Researcher: The surface to be covered is a mostly helical patch on an archaeal UspA domain-containing protein, where hydrophobic side chains lie among charged ones. The binder is a nanobody.

The target sequence is MLMITSVLVPVDGSKYSEKALRYAVGLVKSIGAKELIVLHVIDSSLPYFERLKKELEREAEDILNEACNICRSLGVTCKKESRIGIPFIEIMKVAKEMGVDLIVIAQRSRSLKHHPHFIGSTAERVAVYSSVNVLLVKT

The starting nanobody is QVQLQESGGGLVQPGGSLRLSCAASGDVSSIIFIGWYRQSPGKQRELVATILPNGRTDHVYSVKGRFTISRENAKNAWYLQMNSLKPEDTGVYYCHAITRGLDDSWGQGTQVTVSS

Predicted starting complex, target first:
């Protein structure tokens, strides 16, 4: 029997990542996984990153707090992680660092809300390059 | 392991151009990400431009819109074309690779000096 004990959910504050989070919570409860980790990556490649770093850090905290409020309301305790870097790289680094068994990620990001049949670049790259299994949540 | 060697830096007048090169050796097939970073005097190292080594260019990042990153597959080399250079562009430029094993590899850097 496969043992999935630690699950990582990247979140960006969008309804898409919220859907992925809710799916991951349901999965964790169903299979008795021990750990759910919520990760937000502040994208350091954005042109305005240096000017708005503190505002982006505050936004990250708010996104993570809201994500954990959702988990708590559904009966699951989460661990919050925040990183600064290239999103798909940092997702994979956190998954390796924390010994994650499964990455649960939304098909779309908030930048793709008008394109329901496309896959976001972060989700695509995580799926292609991750050594950890990836569950893509259709959105 | 992957080893990176930058070249192409130098002294240039404002408005000039330079082309930086990053040559990779070792386990080059394991590279999943290439980025150019710079460190200006008194500042932290910052990301300048990125490209995926597999030929995907979806994330070409230009800090100032004057730089263009490109790749030459036959030579396992990546380039940063820098046009309309300003004194603010002065600094040490580093090539950075991430491997499939998530190891970081950095070159030793190449100095770019833009002075009037």
């Amino acid at each position: 029997m496969l043992m999935i004990t630690s699950v990582l959910v990247p979140v960006d504050g969008s309804k898409y990542s919220e859907k992925a989070l809710r799916y991951a919570v349901g999965l964790v409860k169903s299979i008795g996984a021990k750990e759910l980790i919520v990760l937000h990556v502040i994208d350091s490649s954005l042109p305005y990153f240096e000017r708005l770093k503190k505002e982006l850090e505050r936004e990250a905290e708010d996104i993570l707090n809201e994500a954990c409020n959702i988990c708590r309301s559904l009966g699951v305790t989460c661990k919050k992680e925040s990183r600064i870097g290239i999103p798909f790289i940092e997702i994979m680094k956190v998954a390796k660092e924390m010994g994650v068994d499964l990455i649960v990620i939304a098909q779309r990001s908030r930048s793709l809300k008008h394109h329901p049949h496309f896959i976001g670049s972060t989700a695509e790259r995580v799926a292609v390059y991750s050594s950890v299994n990836v569950l893509l949540v259709k959105t | 392991q992957v080893q990176l060697q930058e070249s192409g830096g130098g002294l240039v007048q404002p408005g000039g151009s330079l082309r930086l090169s990053c040559a990779a050796s070792g386990d080059v097939s394991s590279i999943i990400f290439i980025g150019w970073y710079r460190q200006s005097p008194g500042k932290q190292r910052e990301l300048v431009a990125t490209i995926l080594p597999n030929g995907r260019t979806d994330h070409v990042y230009s800090v100032k819109g004057r730089f263009t990153i490109s790749r030459e597959n036959a030579k396992n080399a990546w380039y940063l074309q820098m046009n309309s250079l300003k004194p603010e562009d002065t600094g040490v430029y580093y090539c950075h690779a991430i491997t499939r094993g998530l190891d970081d590899s950095w070159g030793q850097g190449t100095q770019v000096t833009v002075s009037s």

How do they meet?

Modeller: Every structure and change in binding here is a computational prediction, not an observation. Numbering runs sequentially along each chain and follows no antibody scheme. In the binder's CDR1 loop, Ile32 and Phe33 rest on aromatic and aliphatic target side chains. CDR2 faces the target's Glu124 and Arg125, while CDR3 lies along the helix bearing Met92, Lys93 and Lys96. Each variant is built on and compared with the reference, meaning the best design so far.

Researcher: What comes of changing the binder's isoleucine 32 to tryptophan and aspartate 104 to asparagine?

Modeller: That variant is expected to be a much weaker binder. Ile32 normally lies against the target's Tyr129, and Asp104 in CDR3 forms a salt bridge with its Lys93. The variant has no reliable predicted placement. Added bulk or lost charge could be responsible, but the pair does not separate them.

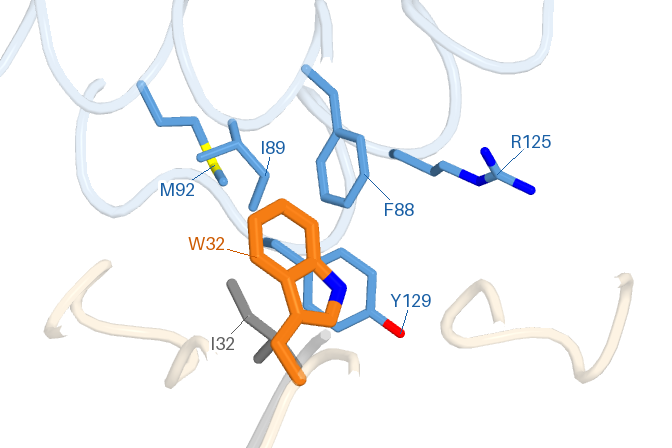
Isoleucine 32 to tryptophan is overlaid on the earlier pose, with the old side chain gray, the new one orange, and target residues including Phe88 and Tyr129 blue. Only one of the repeated predictions is pictured each time, with dashes for its possible hydrogen bonds; the text follows the consensus of the predictions, so the two can differ.

Researcher: And leucine 102 to isoleucine, in CDR3?

Modeller: It is predicted to be severely damaging. Leu102 nestles against the target's Met92, Lys93 and Lys96, and with isoleucine the model cannot settle on a complex. Lysines offer greasy stems as well as charged tips, and branching nearer the backbone may spoil the fit against them.

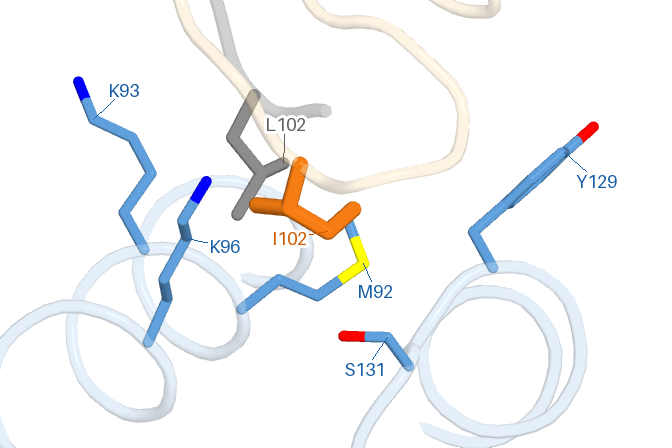
Isoleucine replaces leucine 102 beside the target's Met92, Lys93 and Lys96.

Researcher: What about phenylalanine 33 to isoleucine?

Modeller: By the model, this variant is far less likely to bind. The ring spans the target's Ile86, Phe88 and Ile89, whereas the variant yields no trustworthy contacts. Hydrophobicity alone does not seem sufficient here.

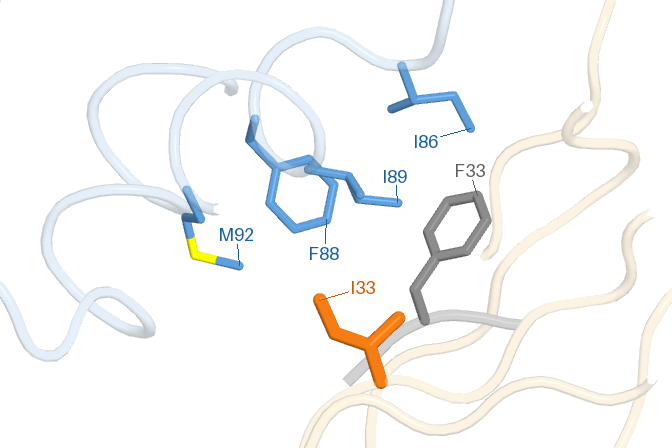
Phenylalanine 33 to isoleucine is shown with the target's Ile86, Phe88 and Ile89.

Researcher: How does proline 53 to serine fare, in CDR2?

Modeller: It is predicted to be beneficial, and this variant becomes the reference. Proline has no consistent target contact, while serine hydrogen-bonds to the target's Tyr129, a plausible source of the gain. The binder's framework contacts change too: Glu46 no longer sits near the like-charged target Glu50, and Tyr61 leaves the target's Ser45 and Leu46.

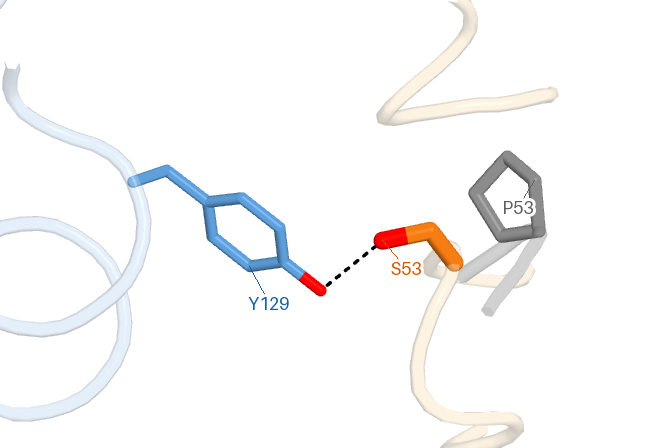
Proline 53 to serine appears beside the target's Tyr129, with the old binder superimposed on the new pose.

Researcher: Suppose we change aspartate 104 to glutamine?

Modeller: A much weaker binder is expected. Aspartate pairs with the target's Lys93, and with glutamine no dependable binding mode emerges. The neutral amide cannot form a salt bridge, which suggests that charge matters, although glutamine is also longer.

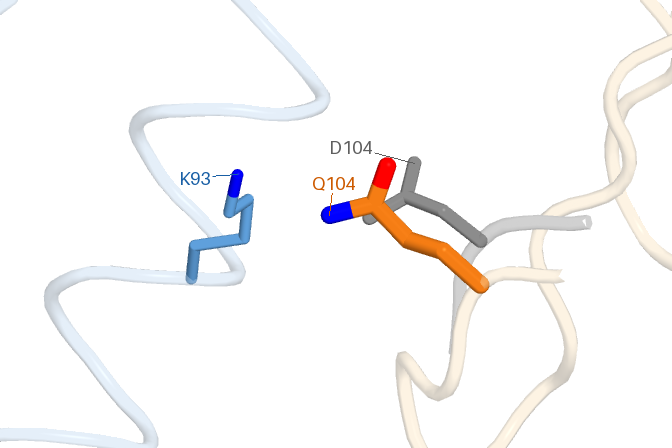
Glutamine replaces aspartate 104 near the target's Lys93.

Researcher: And arginine 56 to serine, in CDR2?

Modeller: That is predicted to be neutral, so the reference keeps arginine. A salt bridge to the target's Glu124 gives way to a hydrogen bond with its Arg125, and the binder's Phe33 loses contact with the target's Phe88. The new bond may offset those losses.

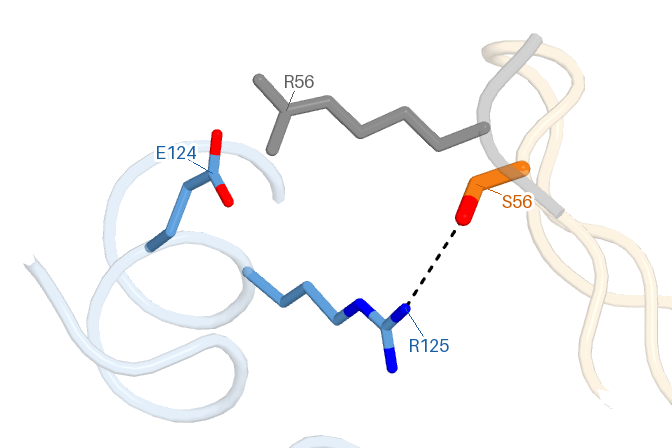
Arginine 56 to serine is drawn with the target's Glu124 and Arg125.

Researcher: What does leucine 102 to tyrosine do?

Modeller: The substitution is predicted to be strongly deleterious. Leucine's fit against the target's Met92, Lys93 and Lys96 is replaced by an uncertain complex. A long, rigid ring may not suit that space.

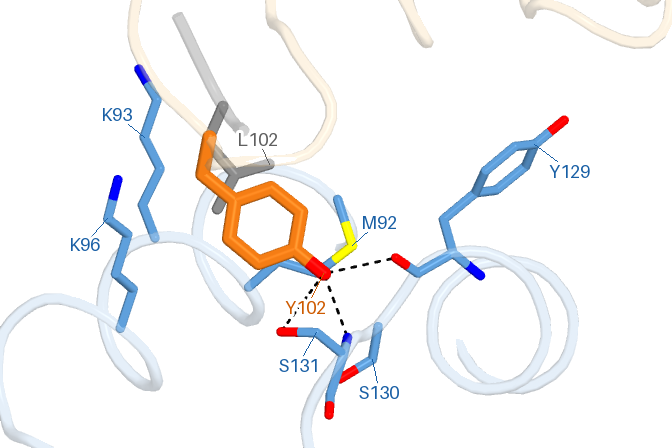
Tyrosine replaces leucine 102 among the target's Met92, Lys93, Lys96 and Tyr129.

Researcher: What about serine 53 to tyrosine?

Modeller: This variant is less likely to bind, by the model. Serine's hydrogen bond to the target's Tyr129 disappears, and the new ring only grazes that residue. Tyrosine also has a hydroxyl, but probably holds it too far from the backbone to serve.

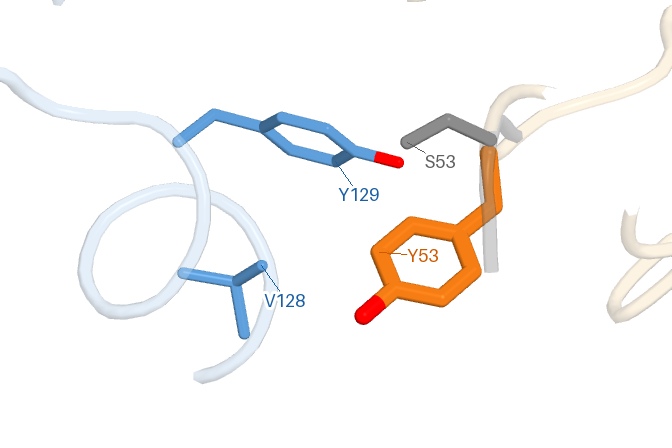
Serine 53 to tyrosine is shown near the target's Val128 and Tyr129.

Researcher: Take phenylalanine 33 to glutamine together with glycine 101 to aspartate.

Modeller: The pair is predicted to be advantageous, and both substitutions enter the reference. Gln33 only brushes the target's Ile86, Phe88 and Ile89, where phenylalanine sits snugly. In CDR3, Asp101 keeps glycine's backbone hydrogen bond to the target's Lys96. The binder's Arg56 also comes near the like-charged target Arg125. These contacts do not explain the gain, and this variant cannot assign it to either substitution.

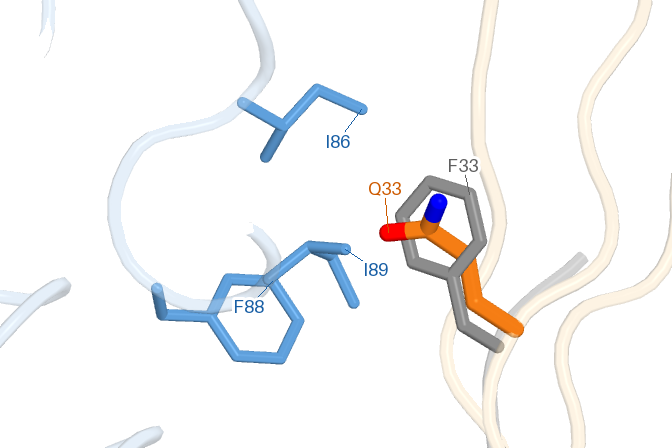
Glutamine replaces phenylalanine 33 beside the target's Ile86, Phe88 and Ile89.

Researcher: From there, what of glutamine 33 to isoleucine?

Modeller: It is expected to give a far weaker binder. Isoleucine does press against the target's Phe88, in place of glutamine's light touch across the patch, so added packing is no guarantee of improvement. Since isoleucine fares badly against both phenylalanine and glutamine, this position may disfavor branching next to the backbone.

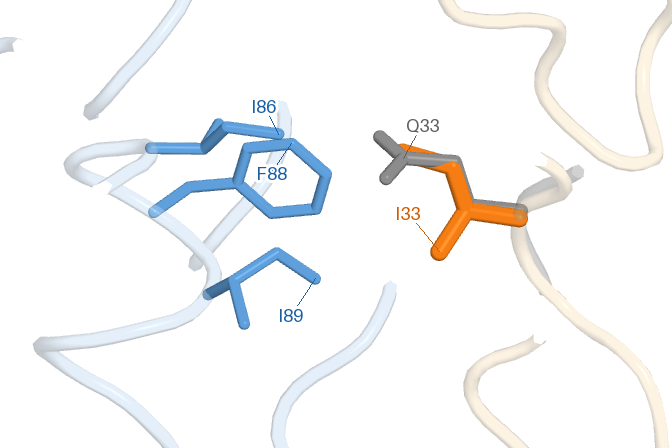
Glutamine 33 to isoleucine appears with the target's Ile86, Phe88 and Ile89.

Researcher: And isoleucine 32 to tyrosine with aspartate 101 to glutamate?

Modeller: Together they are predicted to be highly damaging. The reference has Ile32 against the target's Tyr129 and the backbone of Asp101 bonded to its Lys96, but the variant cannot be placed with confidence. Crowding by an aromatic ring would fit the tryptophan result too, though neither variant changes position 32 alone.

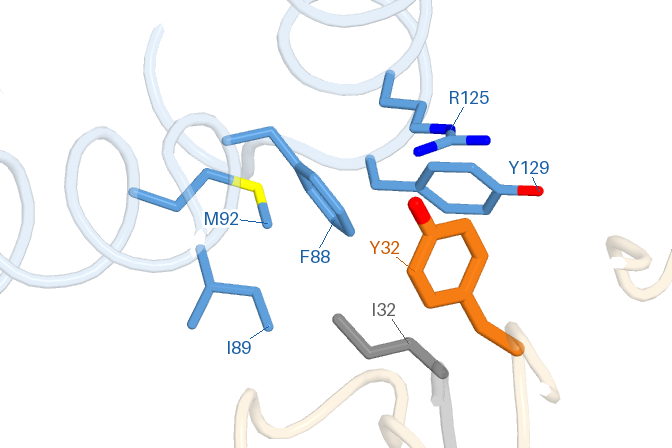
Tyrosine replaces isoleucine 32 near the target's Phe88, Met92 and Tyr129.

Researcher: How about glutamine 33 to threonine plus serine 53 to leucine?

Modeller: The model makes binding much less likely. It offers no credible arrangement to compare with Gln33's glancing contacts or Ser53's bond to the target's Tyr129. Leucine's side chain cannot make that bond, and threonine branches like isoleucine, so either could contribute.

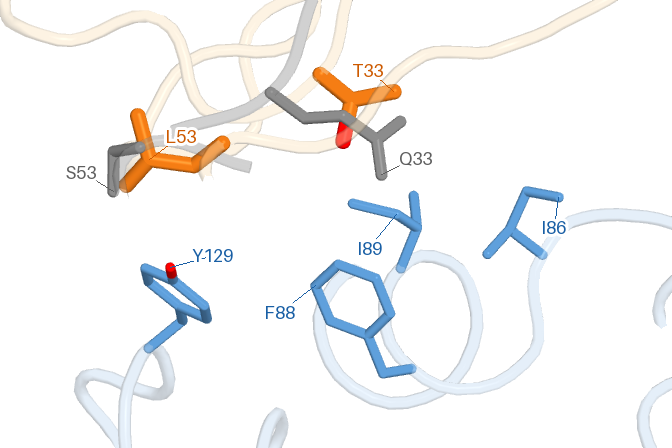
Glutamine 33 to threonine and serine 53 to leucine are shown with the target's Ile86, Phe88, Ile89 and Tyr129.

Researcher: What happens with leucine 102 to glutamine?

Modeller: A far weaker binder is expected. Leucine's contacts with the target's Met92, Lys93 and Lys96 give way to an unresolved interface. A polar amide is presumably a poor partner for methionine and the lysines' hydrocarbon stems.

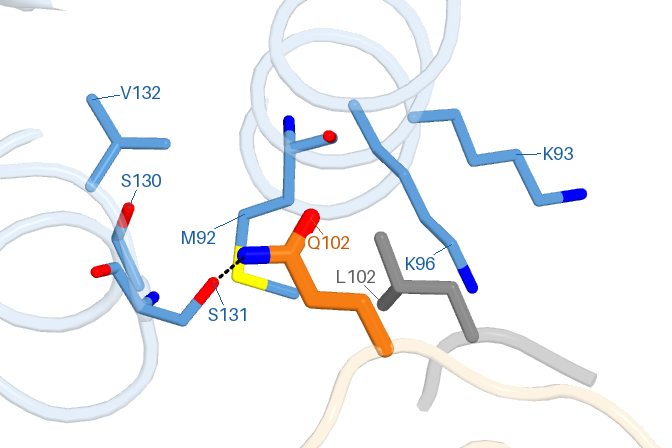
Glutamine replaces leucine 102 beside the target's Met92, Lys93 and Lys96.

Researcher: And serine 53 to aspartate?

Modeller: This variant is expected to be a stronger binder and takes over as the reference. Aspartate preserves the hydrogen bond to the target's Tyr129 and also packs against that residue. A carboxylate is a good acceptor for a tyrosine hydroxyl, and the modest extra size may improve the fit.

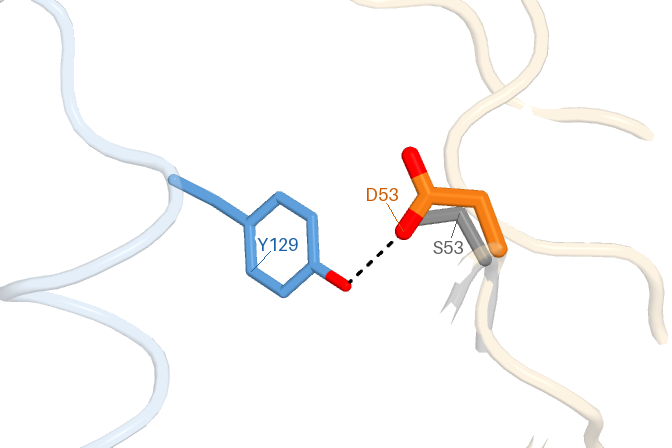
Serine 53 to aspartate is drawn next to the target's Tyr129.

Researcher: What if we now return glutamine 33 to phenylalanine?

Modeller: The reversal is predicted to be deleterious. The ring restores close contact with the target's Ile86, Phe88 and Ile89, which glutamine merely skims. This isolates a preference for glutamine in the current background, though the contacts do not reveal why.

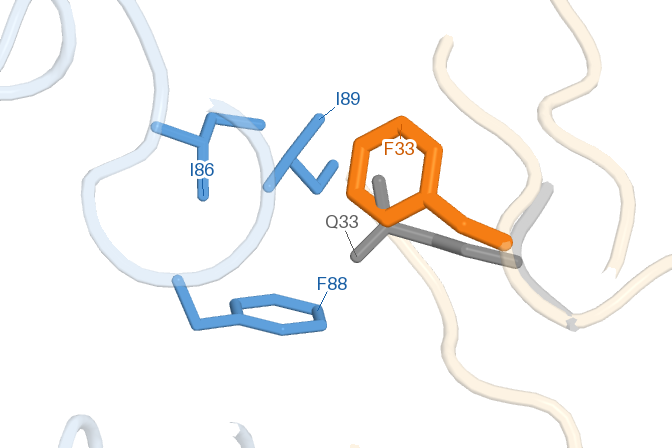
Phenylalanine replaces glutamine 33 by the target's Ile86, Phe88 and Ile89.

Researcher: How does leucine 102 to tyrosine fare in this reference?

Modeller: Again it is predicted to be severely damaging. Leucine still sits against the target's Met92, Lys93 and Lys96, and tyrosine again leaves the binding geometry in doubt. The substitutions adopted elsewhere apparently do not relax this site's demands.

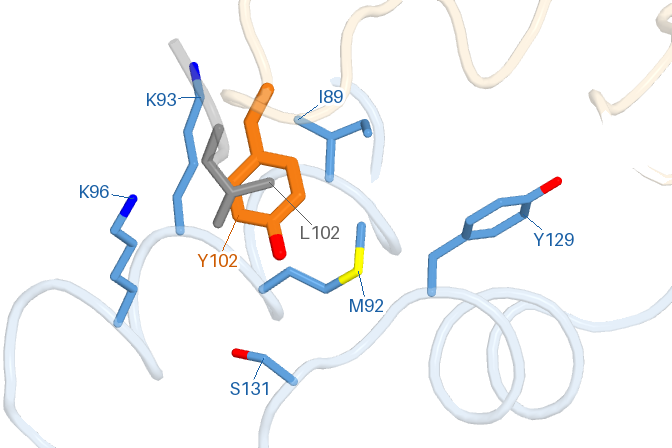
Leucine 102 to tyrosine appears among the target's Ile89, Met92, Lys93 and Lys96.

Researcher: What about glutamine 33 to phenylalanine with aspartate 101 to glycine?

Modeller: By the model, that variant is less likely to bind. Phe33 turns light contact with the target's Ile86, Phe88 and Ile89 into full packing, and Gly101 retains the backbone bond to its Lys96. Phenylalanine alone gives a broadly similar setback, so a separate benefit from Asp101 remains unproven.

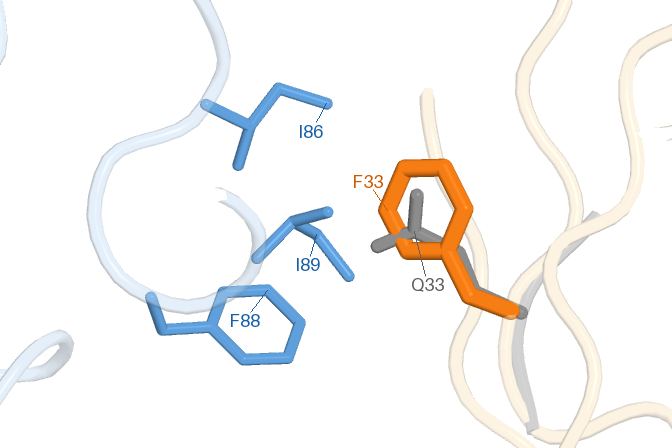
Glutamine 33 to phenylalanine is shown against the target's Ile86, Phe88 and Ile89.

Researcher: And isoleucine 32 to valine with leucine 102 to valine?

Modeller: The combination is predicted to be strongly deleterious. Ile32 reaches the target's Tyr129, and Leu102 its Met92, Lys93 and Lys96, but the variant finds no convincing position on the target. Valine may be too short at either site, and the two effects cannot be separated.

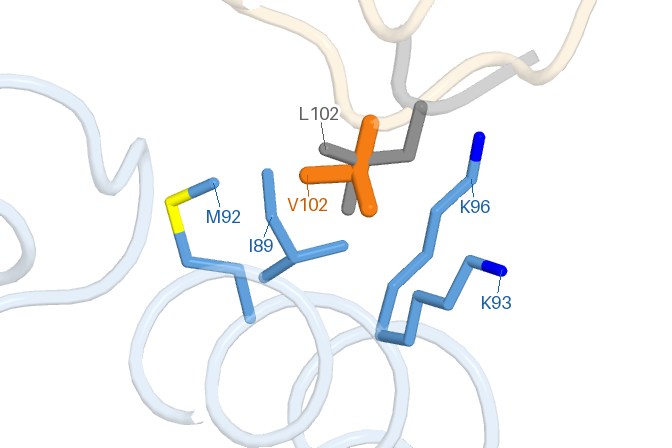
Valine replaces leucine 102 near the target's Ile89, Met92, Lys93 and Lys96.

Researcher: Which design comes out best overall?

Modeller: The one carrying phenylalanine 33 to glutamine, proline 53 to aspartate and glycine 101 to aspartate. It is expected to be a much stronger binder than the starting nanobody, and its interface is predicted with confidence.

Its sequence is QVQLQESGGGLVQPGGSLRLSCAASGDVSSIIQIGWYRQSPGKQRELVATILDNGRTDHVYSVKGRFTISRENAKNAWYLQMNSLKPEDTGVYYCHAITRDLDDSWGQGTQVTVSS

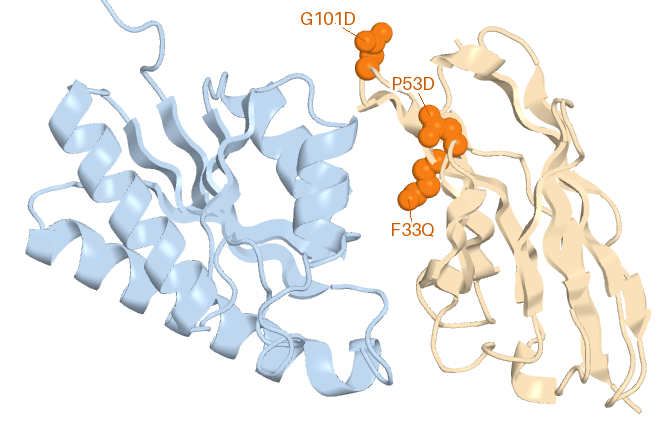
The whole final complex shows the target in pale blue and the binder in pale orange, with side chains that differ from the start as orange spheres.

Researcher: So what does this target want from a binder?

Modeller: In CDR3, the predictions favor leucine at 102 against the target's Met92, Lys93 and Lys96, and aspartate at 104 to pair with Lys93. Position 101 bonds to Lys96 through its backbone, as either glycine or aspartate. Around the target's Tyr129, they favor a short hydrogen-bonding side chain at binder position 53, aspartate above serine, and keeping Ile32, although the evidence there comes only from paired substitutions. At 33, glutamine is preferred despite its hydrophobic surroundings.

The modelled interface also sets the binder's Leu52 against the target's Phe88 and Arg125, Asp58 against Arg125, Ile98 against Ile89, and framework Leu47 and Val60 against Ile86 and Ser45, respectively, all untested by substitution. The binder's Arg56 pairs with the target's Glu124, but serine is predicted to be tolerated there.

The predictions argue against isoleucine, tyrosine or glutamine at 102, a neutral amide at 104, isoleucine at 33, and proline or tyrosine at 53. They appear to favor precise side-chain shape and well-placed polar groups over added hydrophobic bulk.